Interviewer: A phenylalanine stands out from one helix of our target, Rpo11, a subunit of archaeal RNA polymerase.

The target's sequence is MEIETKKNEKDYLEIEIKGEDVGFAQALKELLFEDKDVEFAACRMDHPQAANPVLIIRTKKGSPMFALKNALKKLRKEAADFKDELKAAKKPKK

The starting 67-residue minibinder is SEELERDVEELRRMARSGGREALKLARRILKAYRRERDEEVLRTLEFAARFIRRKYRSAEEMLDFLD

Predicted structure:
């Protein structure tokens, strides 16, 4: 994975996420929508079949980078929790 | 239960997309699996887990790049 910052302003961030599919960017957008400091979030693909997703974040308050990091931490935790819960559930009971 | 069967069918349909709705649904199904250990349910959860694990790795890699 490689990240290219296309625009980085006080309240506006545009980044291209290289080596990932649109599903990853979509999940981040959904988490950003839950953040009340985020005015809007969007993701786009310049080419549906081969393009890298571009994530766009505008904040009402605070930095878009901080909002992005919080969304990433939440996604990581949600995915890790599910993995651990599934692993535990597969274990036989006495 | 018919609700569990409906949820499993829906997860099969949406798991590849990898959205947070798929994750939320997978967690609900996992709770039911803990009570009713149906092997078809487990197979569906493991199918979904492949896409969820990919999201975990992607989030970790991106956090590393941003730090």
């Amino acid at each position: 994975m490689e990240i290219e910052t296309k625009k980085n302003e006080k309240d506006y961030l545009e980044i291209e996420i290289k080596g990932e599919d649109v599903g990853f960017a979509q999940a981040l957008k959904e988490l950003l929508f839950e953040d009340k400091d985020v005015e809007f979030a969007a993701c786009r693909m310049d080419h549906p079949q081969a393009a890298n997703p571009v994530l766009i974040i505008r904040t009402k308050k605070g930095s878009p980078m901080f909002a992005l990091k919080n969304a990433l931490k939440k996604l990581r935790k949600e995915a890790a929790d599910f993995k651990d819960e599934l692993k535990a559930a597969k274990k036989p009971k006495k | 239960s018919e609700e569990l069967e409906r949820d499993v069918e829906e997860l099969r349909r949406m798991a590849r997309s990898g959205g947070r709705e798929a994750l939320k649904l997978a967690r609900r199904i996992l709770k039911a699996y803990r009570r009713e250990r149906d092997e078809e349910v487990l197979r569906t959860l493991e199918f979904a887990a492949r896409f969820i694990r990919r999201k975990y790795r992607s989030a970790e890699e991106m956090l590393d790049f941003l730090d």

How does the binder meet that ring?

Designer: Two binder helices surround the target's Phe82, and one continues toward a hydrophobic patch around the target's Phe24. Structures and outcomes here are computed, with each mutation's effect inferred from how a prediction model rates the interface. Mutated residues are always the binder's, and the partners they touch are the target's.

Interviewer: What happens with Ala26→Leu/Leu30→Phe/Ala59→Met?

Designer: Ala26 touches Phe82, Leu30 covers Phe82, Glu85, Leu86 and Ala89, and Ala59 meets Leu75 and Arg76. Predicted affinity falls steeply, and no reliable complex emerges. Three larger side chains may overcrowd the interface, though none can be blamed individually.

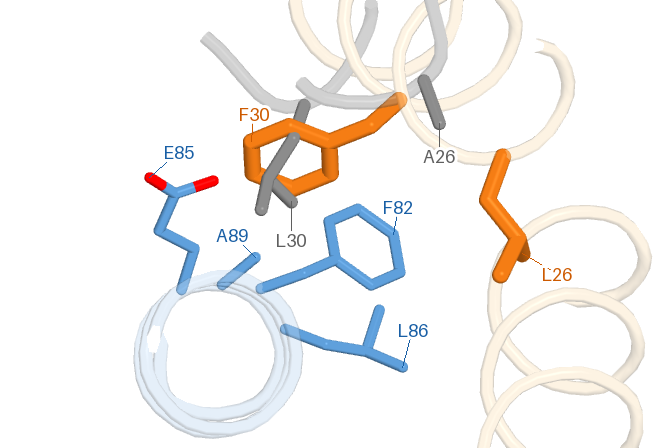
Leu30→Phe and Ala26→Leu beside Phe82, Glu85, Leu86 and Ala89, with old side chains gray, new ones orange and target residues blue. Dashes in these pictures mark polar contacts in a single prediction; the discussion ignores those that don't recur across predictions.

Interviewer: And Arg20→Asp/Leu30→His/Met62→Val?

Designer: Arg20 forms salt bridges with Glu34 and Glu78, Leu30 lies against Phe82, and Met62 reaches Met1, Ile3, Ile17, Phe24, Leu68 and Leu72. The variant is far inferior by the score, with no dependable placement. Plausibly aspartate repels the glutamates, histidine is too polar, or valine leaves a cavity.

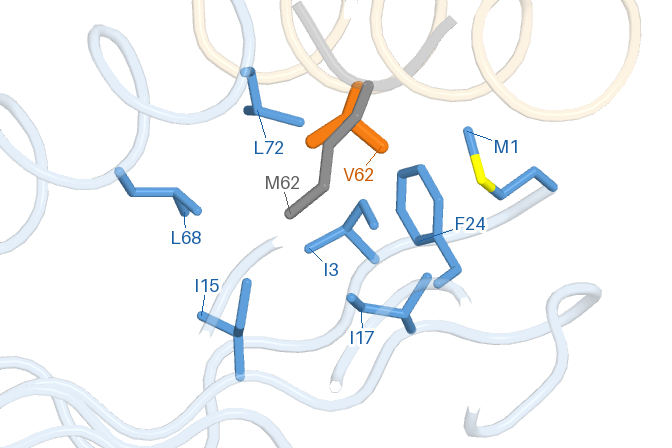
Met62→Val among Ile3, Ile17, Phe24, Leu68 and Leu72.

Interviewer: What about Met62→Phe alone?

Designer: Methionine occupies that hydrophobic pocket, and replacing it leaves predicted affinity about level. The ring keeps the same partners and adds Ile15 and Leu28, so the pocket seems to accept extra bulk without rewarding it.

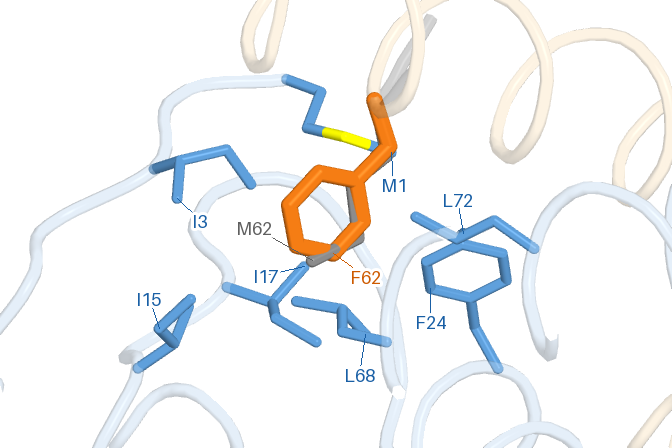
Met62→Phe among Ile3, Ile15, Ile17 and Phe24.

Interviewer: How does Arg20→Asn/Leu45→Phe/Arg53→Glu fare?

Designer: Arg20 pairs with the two glutamates, Leu45 rests on Phe82 and Leu86, and Arg53 grazes Lys83. The combination is predicted to diminish binding greatly. Glu53 gains a salt bridge to Lys83, but Asn20 retains only contact with Glu30, and Phe45 hardly reaches Leu86. Either loss could outweigh the gain.

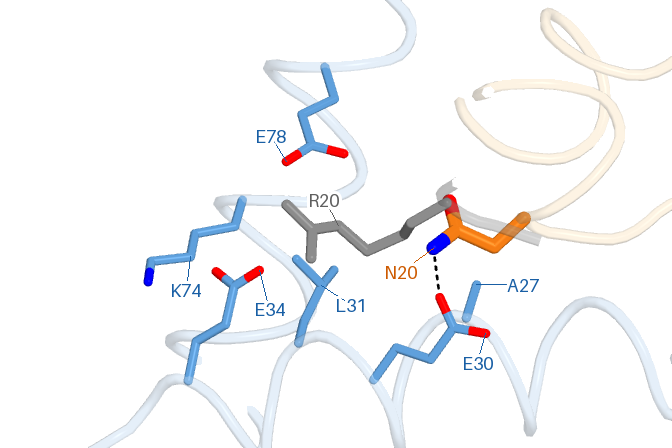
Arg20→Asn near Glu30, Leu31, Glu34 and Glu78.

Interviewer: What does Phe65→Asn do?

Designer: Phe65 leans on Ile3. By the score, the variant is roughly equivalent. Asparagine only brushes Met1 and Ile3, while the binder's Leu66 picks up Ile3, perhaps compensating for the ring.

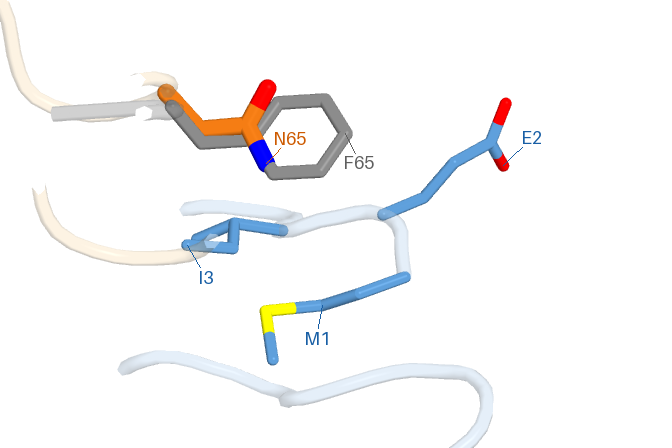
Phe65→Asn beside Met1, Glu2 and Ile3.

Interviewer: And Glu61→Val?

Designer: Glu61 touches Met1 and sits near the like-charged Glu20. Predicted affinity scarcely moves. Valine keeps the Met1 contact and removes the charge, suggesting that any repulsion there costs little.

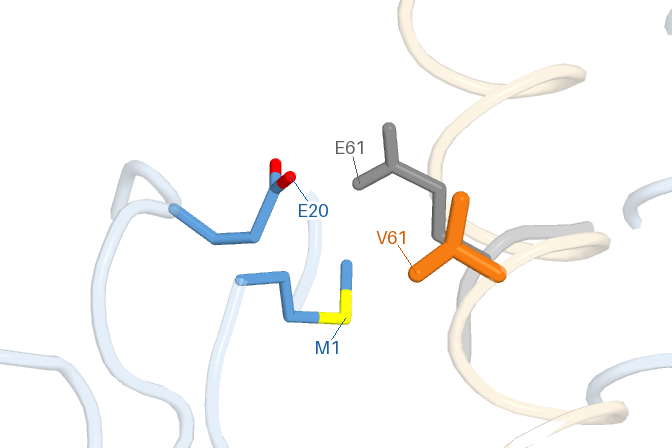
Glu61→Val next to Met1 and Glu20.

Interviewer: What comes of Lys24→Tyr/Leu45→Phe/Glu61→Leu?

Designer: Lys24 skims Glu34, Leu45 contacts Phe82 and Leu86, and Glu61 meets Met1. Predicted affinity falls sharply. Tyr24 just reaches Glu78 and Leu61 stays on Met1, but Phe45 finds no stable partner. The binder's Tyr33 also loses Ala89, and its Arg37 loses hydrogen bonds to the backbone of Ala89 and Lys90. Both variants containing Phe45 fare badly, so the ring may unseat this end, although it is never tested alone.

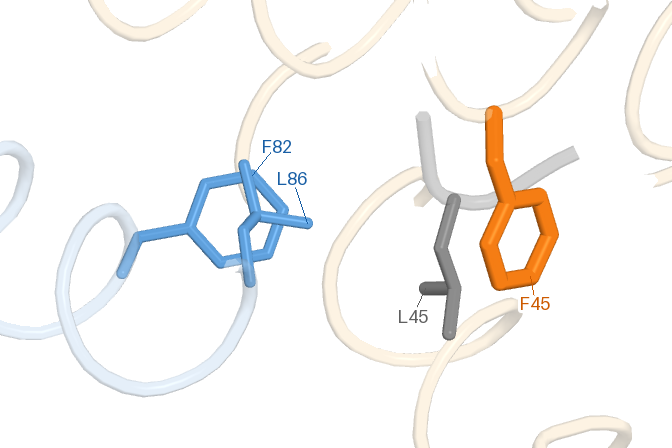
Leu45→Phe beside Phe82 and Leu86.

Interviewer: Suppose the mutation is just Arg20→Lys?

Designer: Besides its salt bridges, Arg20 touches Glu30 and Leu31 and makes a backbone hydrogen bond with Glu30. Binding is predicted to stay much the same. Lysine keeps that bond and the Glu34 bridge but loses Glu78 and Leu31, so arginine's full reach appears dispensable.

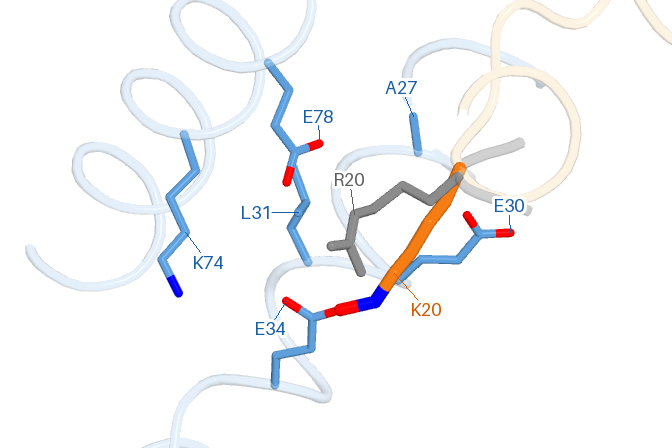
Arg20→Lys near Glu30, Leu31, Glu34 and Glu78.

Interviewer: What about Ile52→Val?

Designer: Ile52 sits against Ala79 and Phe82. The mutation is predicted to boost binding, and this variant becomes the running best. Valine keeps both partners with one carbon fewer. Elsewhere, the binder's Lys55 gains Gly23, while its Leu45 loses Phe82 and its Leu63 loses Arg76. A smaller side chain may let the helix settle better, but the contacts offer no clear explanation.

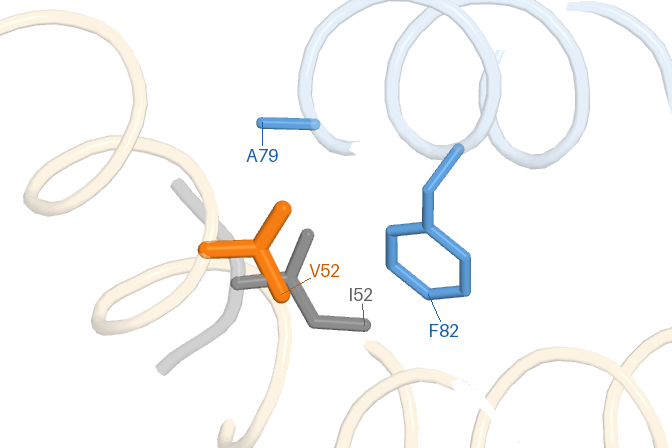
Ile52→Val against Ala79 and Phe82.

Interviewer: Building on Val52, what does Arg16→Lys/Glu46→Asp/Tyr56→Phe do?

Designer: Arg16 pairs with Asp21, Glu46 pairs with Lys90, and Tyr56 lies across Arg76, Ala79 and Ala80. The variant is on a par with the running best by the score. Lys16 loses its salt bridge, while Asp46 and Phe56 preserve their predecessors' contacts. These conservative swaps apparently retain enough of the original chemistry.

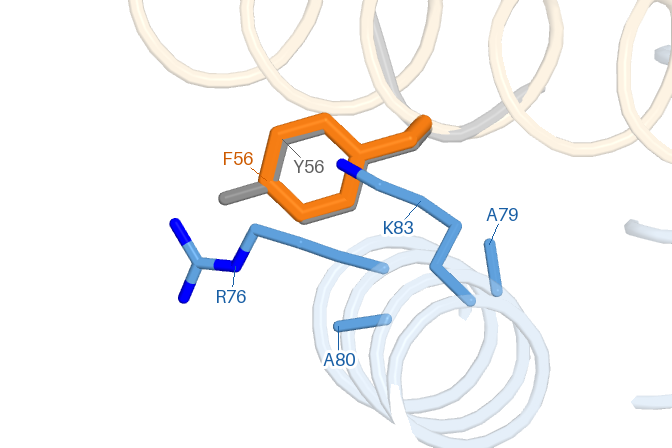
Tyr56→Phe beside Arg76, Ala79, Ala80 and Lys83.

Interviewer: And Arg20→Val/Leu23→Ile/Glu60→Arg?

Designer: Arg20 touches Ala27, Glu30 and Leu31 and bridges to Glu34 and Glu78. Leu23 contacts Glu78 and Phe82, and Glu60 rests on Arg76. Predicted affinity rises, so all three mutations join Val52 in the running best.

Val20 nestles against Ala27, Leu31 and Glu78, keeping the backbone hydrogen bond with Glu30. Ile23 trades Phe82 for Ala79, and Arg60 stays on Arg76 despite their like charges. The binder's Lys24 and Arg27 take over the bridges to Glu34 and Glu78, respectively, and its Glu21 adds a backbone hydrogen bond with Glu30. Compact hydrophobic packing, with neighbours supplying the charge, may explain the gain, but no mutation earns individual credit.

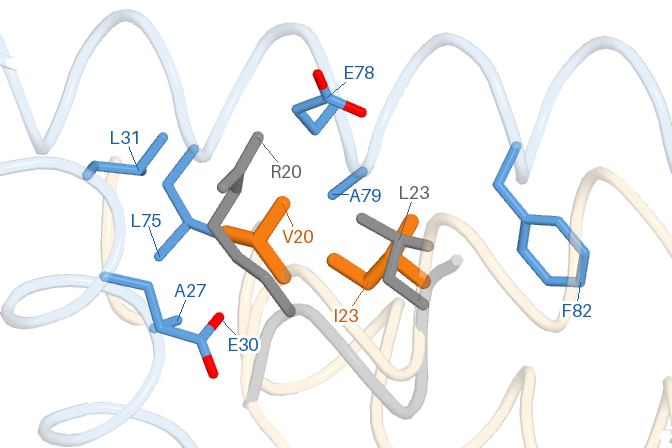
Arg20→Val and Leu23→Ile among Ala27, Glu30, Leu31, Glu78, Ala79 and Phe82.

Interviewer: From there, how does Gly18→Ser/Leu30→Arg/Arg54→Phe fare?

Designer: Gly18 lightly touches Gly23 and Gln26, Leu30 covers Phe82 and Leu86, and Arg54 pairs with Asp21. The set is predicted to diminish binding severely, leaving no trustworthy complex. Burying a charge at 30 or losing the Asp21 bridge could be responsible. Phenylalanine, histidine and arginine at 30 all accompany large losses, suggesting that leucine fits particularly well, though other mutations are always present.

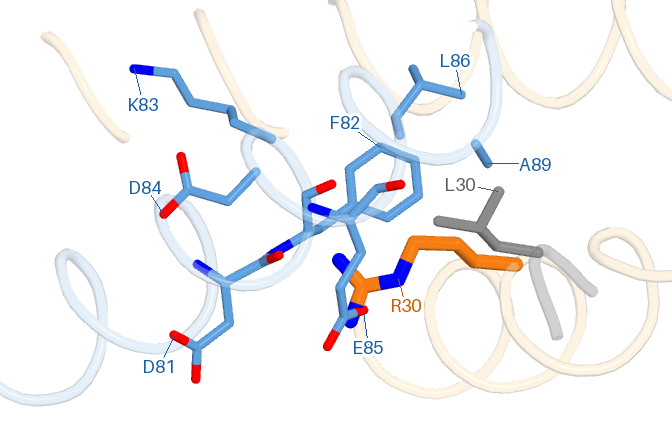
Leu30→Arg near Phe82, Glu85, Leu86 and Ala89, with the variant laid onto the earlier design's pose.

Interviewer: What happens with Arg16→Pro/Lys24→Arg/Lys55→Thr?

Designer: Arg16 now only grazes Asp21 and Gly23, Lys24 bridges to Glu34, and Lys55 spans Gly23, Ala27 and Leu75. Predicted affinity holds about steady. Pro16 has no lasting contact, and Thr55 keeps only Leu75. Arg24 pairs with both Glu34 and Glu78 but approaches the positive Lys74, so gains and losses may cancel.

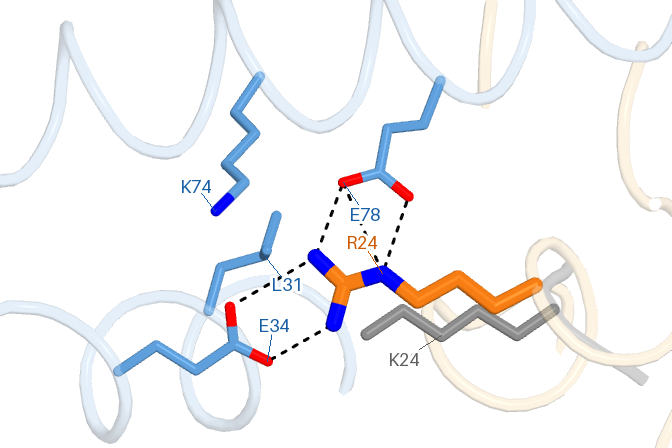
Lys24→Arg near Glu34, Lys74 and Glu78.

Interviewer: What about Tyr56→Asp?

Designer: Tyr56 hydrogen-bonds to Arg76 and also covers Ala79, Ala80 and Lys83. The variant is neither superior nor inferior by the score. Aspartate forms a salt bridge with Arg76 and still touches Ala79, so charge pairing may make up for the lost aromatic surface.

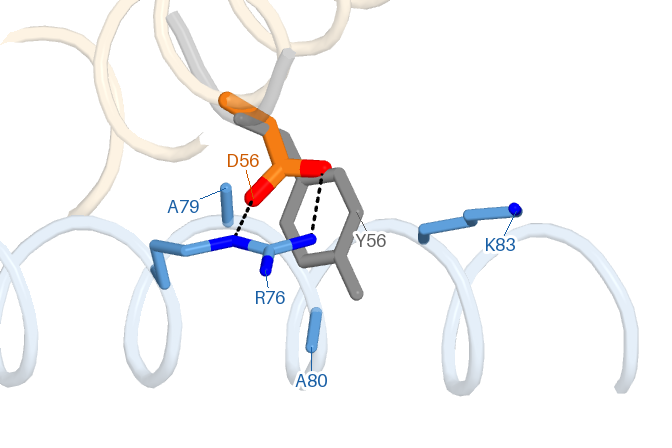
Tyr56→Asp beside Arg76, Ala79, Ala80 and Lys83.

Interviewer: And Lys24→Arg by itself?

Designer: Lys24 pairs with Glu34, and the swap leaves predicted binding essentially unchanged. Arginine adds a bridge to Glu78, but the binder's Arg27 loses its own, so the interaction seems merely to change hands.

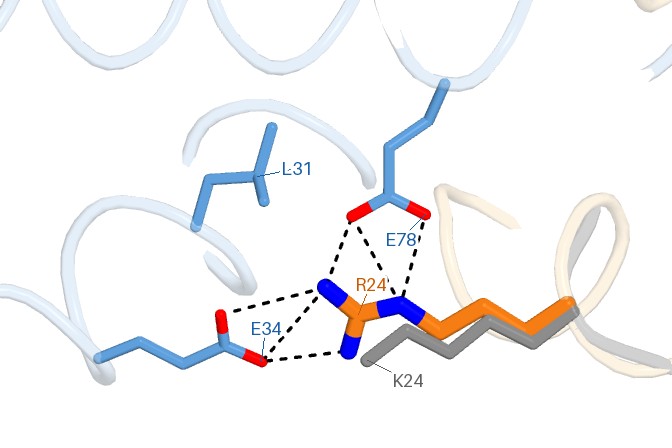
Lys24→Arg near Leu31, Glu34 and Glu78.

Interviewer: What does Ile23→Leu/Ala49→Pro/Phe65→Glu do?

Designer: Ile23 contacts Glu78 and Ala79, Ala49 brushes Phe82 and Leu86, and Phe65 lies on Ile3. Predicted affinity falls drastically, with no convincing placement. Proline is the likeliest cause, since it cannot donate the backbone hydrogen bond a helix needs, whereas earlier designs accommodate leucine at 23 and a polar residue at 65. That remains an inference.

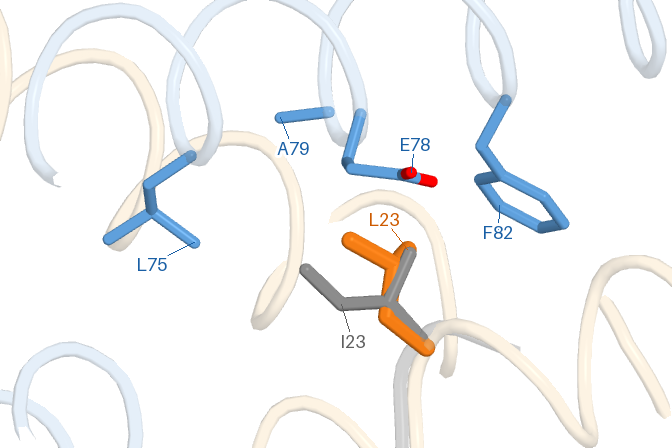
Ile23→Leu near Leu75, Glu78, Ala79 and Phe82.

Interviewer: Which design comes out best overall?

Designer: The one carrying Arg20→Val/Leu23→Ile/Ile52→Val/Glu60→Arg. It is far superior to the start by the score, and its interface is confidently predicted.

Its sequence is SEELERDVEELRRMARSGGVEAIKLARRILKAYRRERDEEVLRTLEFAARFVRRKYRSAREMLDFLD

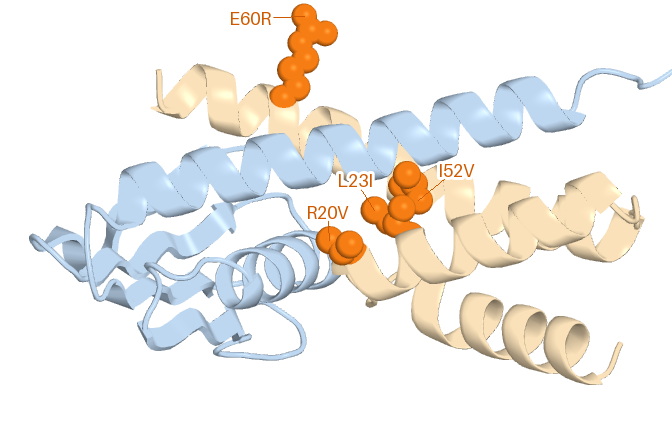
The whole final complex, with the target pale blue, the binder pale orange and side chains that differ from the start as orange spheres.

Interviewer: So what does this target want from a binder?

Designer: The predictions favor modest hydrophobic side chains around the target's Phe82, Ala79 and Leu86, supplied by the binder's Ala26, Leu30, Leu45, Val52 and Ile23. The pocket by the target's Phe24 takes methionine or phenylalanine from binder position 62. Valine at 20 suits the target's Ala27 and Leu31 when positive residues at 24 and 27 serve the nearby glutamates. Binder positions 56, 61 and 65 tolerate quite different chemistry, and extra contacts alone bring no assured gain in predicted affinity.

The warnings all come from combined mutations, but the predictions favor avoiding bulky or charged residues at 30, phenylalanine at 45, and proline within a helix that carries the interface.